Residue replacements in a minibinder against a GIY-YIG nuclease family protein

Target, a GIY-YIG nuclease family protein from Planctomycetota: MRRLPRFYCYLLLSDKGEVYCGYTNDIRRRFKEHNSSSNTGWTRGRRWRLLAVKCFLDDRSALLFERWVKKRRWMKPAWIRHSQPRLGELRRRHGISSPH

Starting minibinder, 94 residues: QDELEKLFSRLASSLDPKKRDLFELFFREVRGLYRRHKARGLEEAAERFASALLRRLAEELESLDDDAEDEALAAVYPKMSDGADAFEDFVENQ

The two are predicted to dock like this:
Amino acid sequence: MRRLPRFYCYLLLSDKGEVYCGYTNDIRRRFKEHNSSSNTGWTRGRRWRLLAVKCFLDDRSALLFERWVKKRRWMKPAWIRHSQPRLGELRRRHGISSPH
Amino acid sequence: QDELEKLFSRLASSLDPKKRDLFELFFREVRGLYRRHKARGLEEAAERFASALLRRLAEELESLDDDAEDEALAAVYPKMSDGADAFEDFVENQ
């Protein structure tokens, strides 16, 4: 368990097949926001499930990783393949509830 | 930790800009873990682990063509991520 501030990059998959890439310092809150009926952002109106997540100890590392993922189309497949087998542990470690 | 910074600078200087950017991303993660472990008085063991990890991954990056496409660079990511996880486990189990 990490005690320092944490920063997260994540991918979500919607029930419509859309993929969202985001960055946050509070993954639990952010995941709930995306799925909230009161969501006012562009992700509103969809049901989202976690596809990948990576945790960093500093803000700049997370932002650089997000930039890499958004600029390098190849990063998403590699990240998903690496993250998917670990999602159960990652959800428990970071307090992310997922309706499977 | 001058030794880990010196190693990073030396290894990074031989990499293309794209490779160097990815290697720097990885280095920052390893440095964060090292600094945490250093504060616990296990500096020598952590430095050796981190140094070996950085050398291995720099070698992976150098083995790619100088103008490697982003797809080839992305293929190194699982190895980088696994390495950082292994270092974190090492630190947490000391």

The site on the target comprises a basic N-terminal loop (M1 to R6), a strand and the loop after it (K54 to D58), and a largely helical surface running from R60 to R93. This surface mixes basic side chains with the nonpolar L64, F65, W68, W74, M75 and W79. Nothing here is measured: all structures and effects on binding are computed predictions. Each candidate is made from, and compared with, the best design so far, called the parent. Replacements are always in the binder.

(1) D70->W + Y77->D alters helix 4. The starting design has no reliable placement on the target, so neither old residue has assignable contacts. In this mutant, predicted target binding is diminished. Its placement is also uncertain, leaving the result unexplained, and the parent is retained.

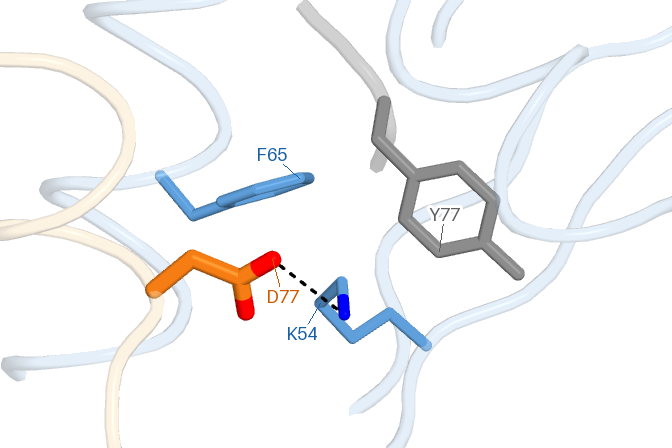
Y77->D near target K54 and F65, with the old binder laid onto the new pose; close-ups show old side chains in gray, new ones in orange and target residues in blue. The close-ups each come from a single predicted structure, whose polar contacts are dashed; only those that persist from model to model count as bonds in the text.

(2) D21->F exchanges a helix 2 carboxylate, with no known partner, for an aromatic ring. Predicted affinity goes down. No dependable binding mode emerges to suggest why, and D21 stays.

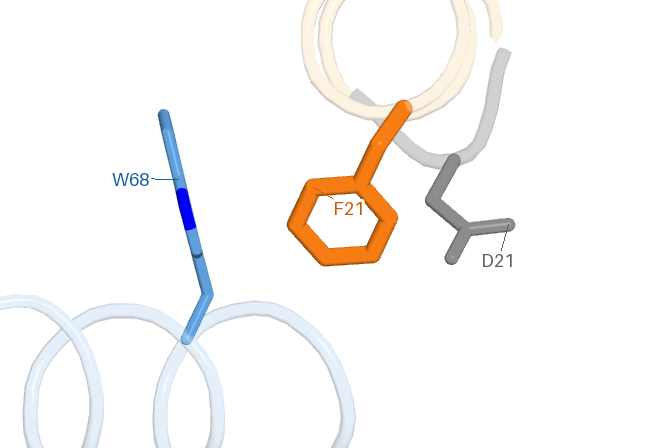
D21->F with target W68.

(3) L22->M + L25->I swaps two helix 2 leucines, whose contacts are undefined, for other nonpolar residues. The change is computed to be destabilizing for binding. The complex remains unresolved, and the two effects cannot be separated. Both leucines are kept.

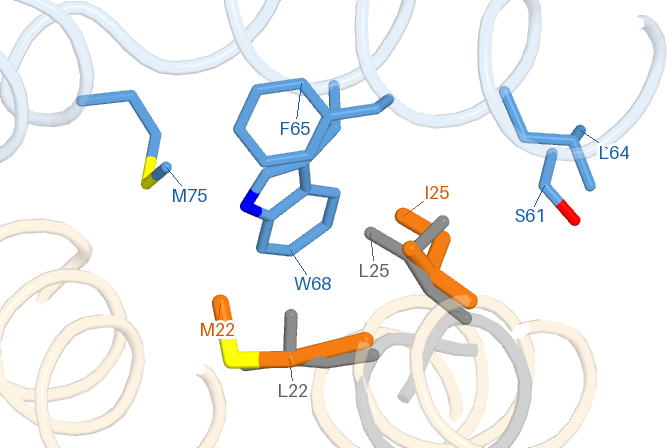
L22->M + L25->I with target S61, L64, F65, W68 and M75.

(4) L25->K puts a positive charge in place of one of those same leucines. Should it be adopted, the target is expected to be held more weakly. Lysine may be a poor match for an already basic target, although there is no trustworthy geometry to support this. The parent stands.

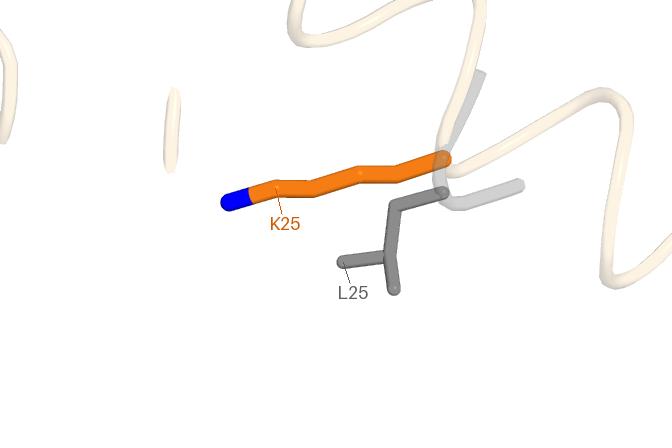
L25->K, with the old binder laid onto the new pose and no target residue close enough to draw.

(5) Y77->T trades the helix 4 tyrosine, still without assigned contacts, for a small branched residue. The mutant shows diminished binding in the prediction and no settled orientation. Both candidates that remove this ring fare worse, which hints that it is useful, and Y77 remains.

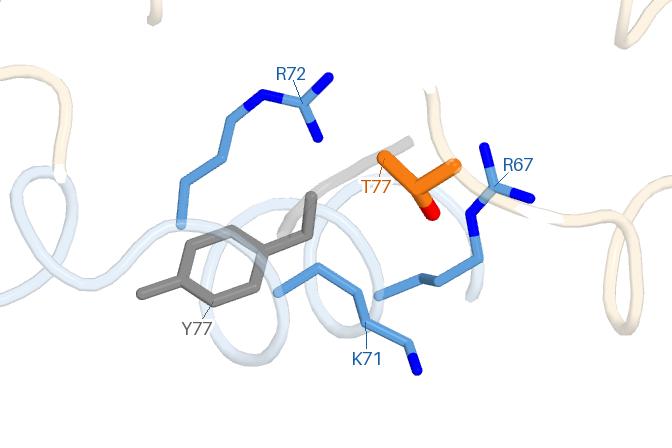
Y77->T near target R67, K71 and R72, with the old binder laid onto the new pose.

(6) D82->M replaces a helix 4 aspartate of undetermined contacts with a flexible nonpolar chain. Computed affinity falls. The candidate cannot be placed with confidence, so the cause is open, and it is dropped.

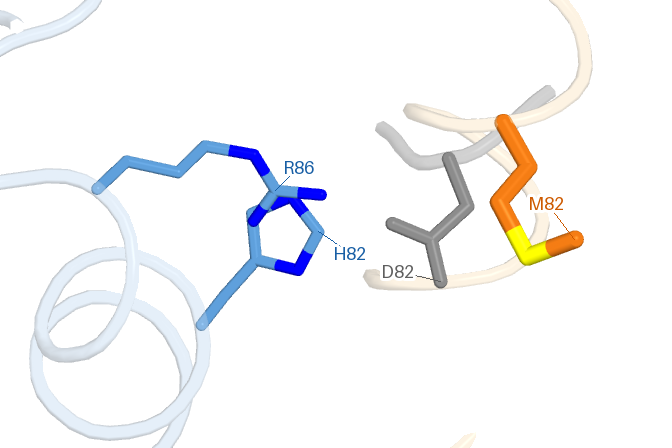
D82->M with target H82 and R86.

(7) D82->W puts a large aromatic group in place of the same aspartate. The predicted verdict is that it destabilizes binding. Contacts again cannot be read, but two differently shaped nonpolar residues both lose here, suggesting that the negative charge matters. D82 is retained.

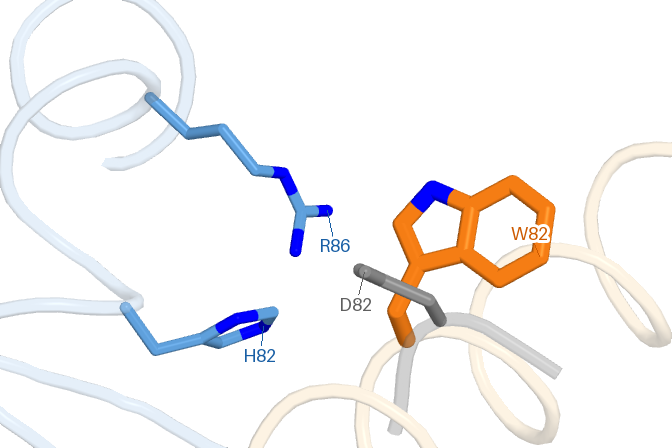
D82->W with target H82 and R86.

(8) R28->E + P78->L reverses a charge in helix 2 and removes a proline from helix 4, neither with defined contacts. With this pair adopted, the target is predicted to be held more tightly, and the candidate becomes the parent. The binder now takes a definite position. Its E28 forms a salt bridge with target R60, makes a backbone hydrogen bond with target S61 and rests against target L64. Its L78 lies against target M75, W79 and H82. Glutamate probably turns repulsion from R60 into attraction, while leucine may both steady the helix and cover a nonpolar patch. Neither can be credited alone.

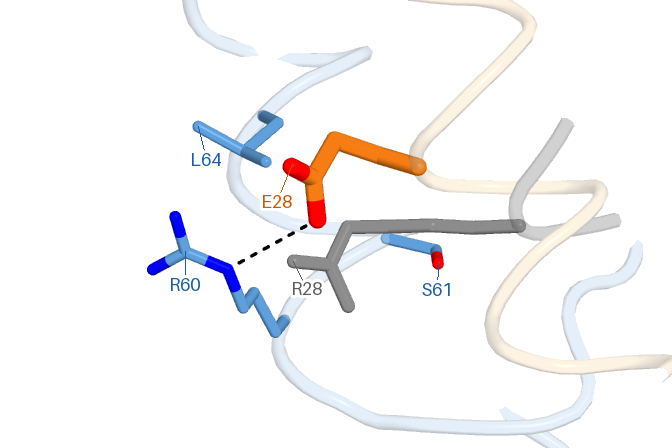
R28->E with target R60, S61 and L64.

(9) L22->V + E71->W changes a leucine that touches target W68 and a glutamate that pairs with target R81. Modelled binding is roughly preserved in the mutant, and the parent is kept. Binder V22 still reaches W68, while W71 meets target W74, A78 and R81. Binder A74 shifts from target W74 to M75, Y77 gains contact with target K54, and D70 loses its hydrogen bond to target W74. The added packing may simply offset the lost polar interactions.

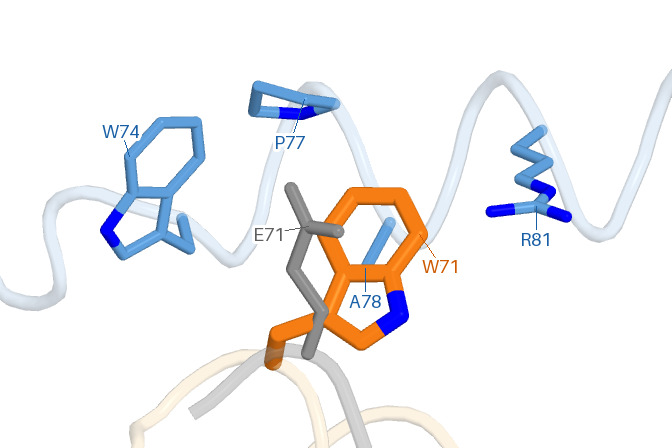
E71->W with target W74, P77, A78 and R81.

(10) R36->M + L78->K replaces a helix 2 arginine lying against target L4 and L57, and the leucine covering target M75, W79 and H82. Predicted affinity drops sharply, and the candidate is discarded. The binder no longer has a reliable placement. A charge pressed into the nonpolar patch is a plausible cause, but losing R36 may also contribute.

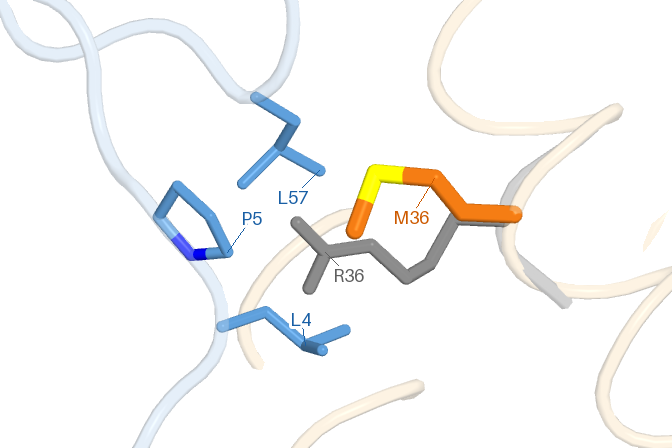
R36->M near target L4, P5 and L57, with the variant laid onto the earlier design's pose.

(11) D70->N neutralizes a helix 4 aspartate that touches target W74 and hydrogen bonds to it. The change is predicted to stabilize binding and is carried forward. Binder N70 stays against W74 without the hydrogen bond, so the contacts do not explain the gain. A neutral amide may be less costly to shield from water beside the indole ring.

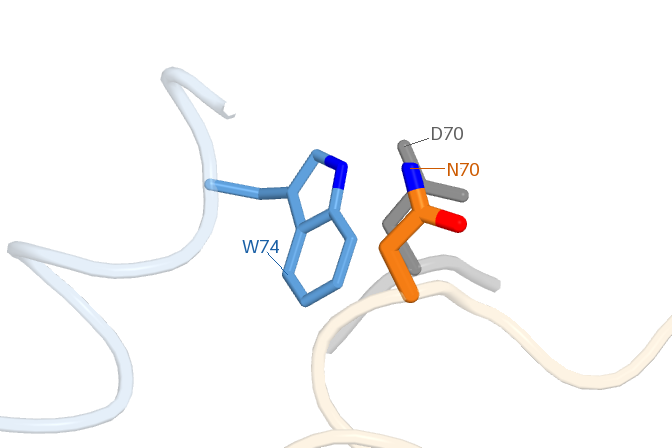
D70->N with target W74.

(12) D85->E + E88->D lengthens one helix 4 acid, which grazes target C55, and shortens another, which rests on target L57. Should both be adopted, a tighter hold on the target is expected, and this candidate becomes the parent. Binder E85 now packs against C55 and forms salt bridges with target R6 and R93, while D88 keeps L57 and also pairs with R6. Elsewhere, binder R36 gains a hydrogen bond to the target L57 backbone, and binder A74 and L78 reach target M75 and K54, respectively. Binder E92 loses its bridge to R6, and binder D21 and D82 lose packing against target W68 and H82. The pair probably positions the same charges better among the target's arginines.

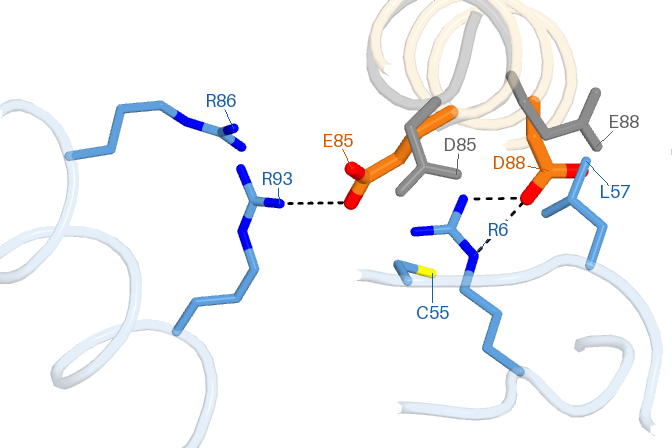
D85->E + E88->D with target R6, C55, L57, R86 and R93.

(13) L25->I, now made alone, reshapes a leucine nestled among target L64, F65 and W68. The mutant's predicted binding is diminished, so L25 stays. Isoleucine keeps only W68. Binder R35 loses its salt bridge to target D58, and the contacts just gained by binder A74 and L78 disappear. New contacts from binder Y77 to target W68, and from binder E85 to target K54 and C55, evidently do not compensate. Branching next to the backbone seems to fit this patch less well, consistent with candidate 3.

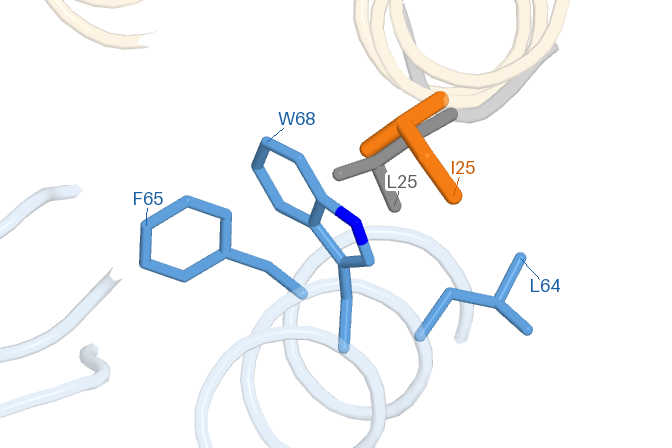
L25->I with target L64, F65 and W68.

(14) A84->L enlarges a helix 4 alanine that only brushes target L57. Computed affinity goes up, and the replacement joins the parent. The leucine is likewise marginal to the interface, although binder L22 gains contact with target W74, and binder E71 with target A78. Its own contacts do not account for the gain, which may be indirect, perhaps through packing within the binder.

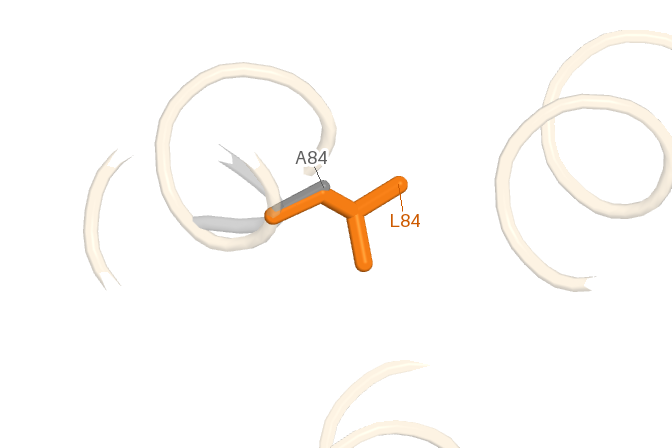
A84->L, with no target residue near enough to be drawn.

(15) R40->Q + E92->D changes a helix 2 arginine lying against target M1 and L4, and a helix 4 glutamate touching target R3. The computed verdict is about neutral for binding, and neither is kept. Binder Q40 scarcely reaches L4, D92 forms a salt bridge with R3, and Y77 loses contact with target M75. The new ion pair may balance the lost packing, or the target's N-terminus may contribute little.

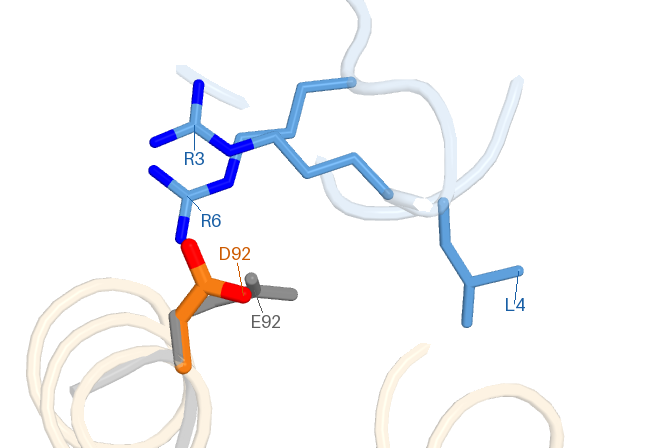
E92->D with target R3, L4 and R6.

(16) E28->D shortens the acid that engages target R60, S61 and L64. Were it adopted, the target would be held about equally tightly in the prediction, so the parent stands. Aspartate keeps these interactions, although binder R40 loses touch with target M1. Charge appears to matter more than length here.

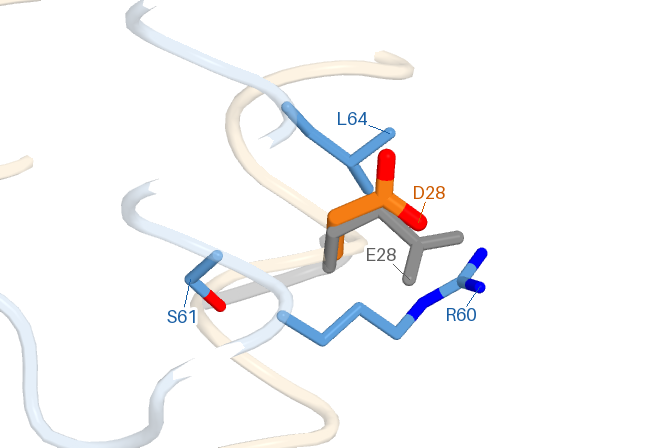
E28->D with target R60, S61 and L64.

The best design overall is candidate 14, carrying R28->E + D70->N + P78->L + A84->L + D85->E + E88->D. It is predicted to bind far better than the starting design, with a confidently modelled interface.

Final sequence: QDELEKLFSRLASSLDPKKRDLFELFFEEVRGLYRRHKARGLEEAAERFASALLRRLAEELESLDDDAENEALAAVYLKMSDGLEAFDDFVENQ

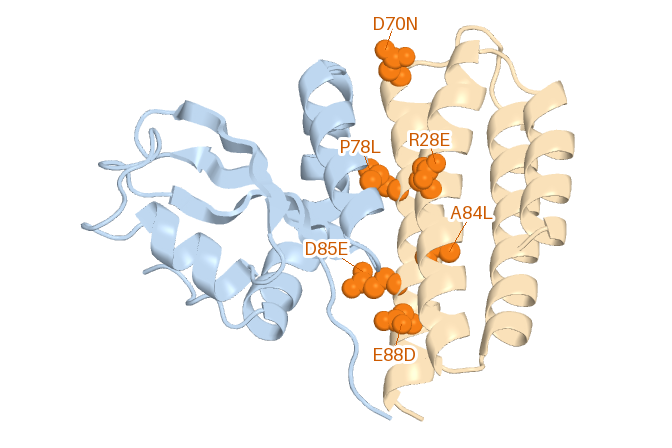
The whole final complex, with the target in pale blue, the binder in pale orange and side chains that differ from the start as orange spheres.

The predictions favor a binder whose helices 2 and 4 present a nonpolar center bordered by acids. At the center, binder L25 fits target L64, F65 and W68, and binder L78 covers target K54, W79 and H82. Binder L22, A74 and Y77 extend this packing across the target's aromatic residues and M75. Asparagine is preferred to aspartate at binder position 70, beside target W74, and leucine to alanine at position 84.

Around the center, the predictions favor carboxylates that can reach the target's basic residues. Either glutamate or aspartate at binder position 28 serves target R60, while binder E85, D88 and D89 gather around target R6, with E85 and D89 also reaching R93. Binder D21, E29, E71 and D82 pair with target R72, K54, R81 and R86, respectively. Positive charge has a place where it finds a partner: binder R35 pairs with target D58, and binder R36 hydrogen bonds to the target backbone at L4, P5 and L57.

The predictions disfavor isoleucine or lysine at binder position 25, threonine at 77, and large nonpolar residues in place of the acids at 21 and 82. On the evidence of paired replacements only, they also argue against arginine at 28, methionine at 36, and proline or lysine at 78.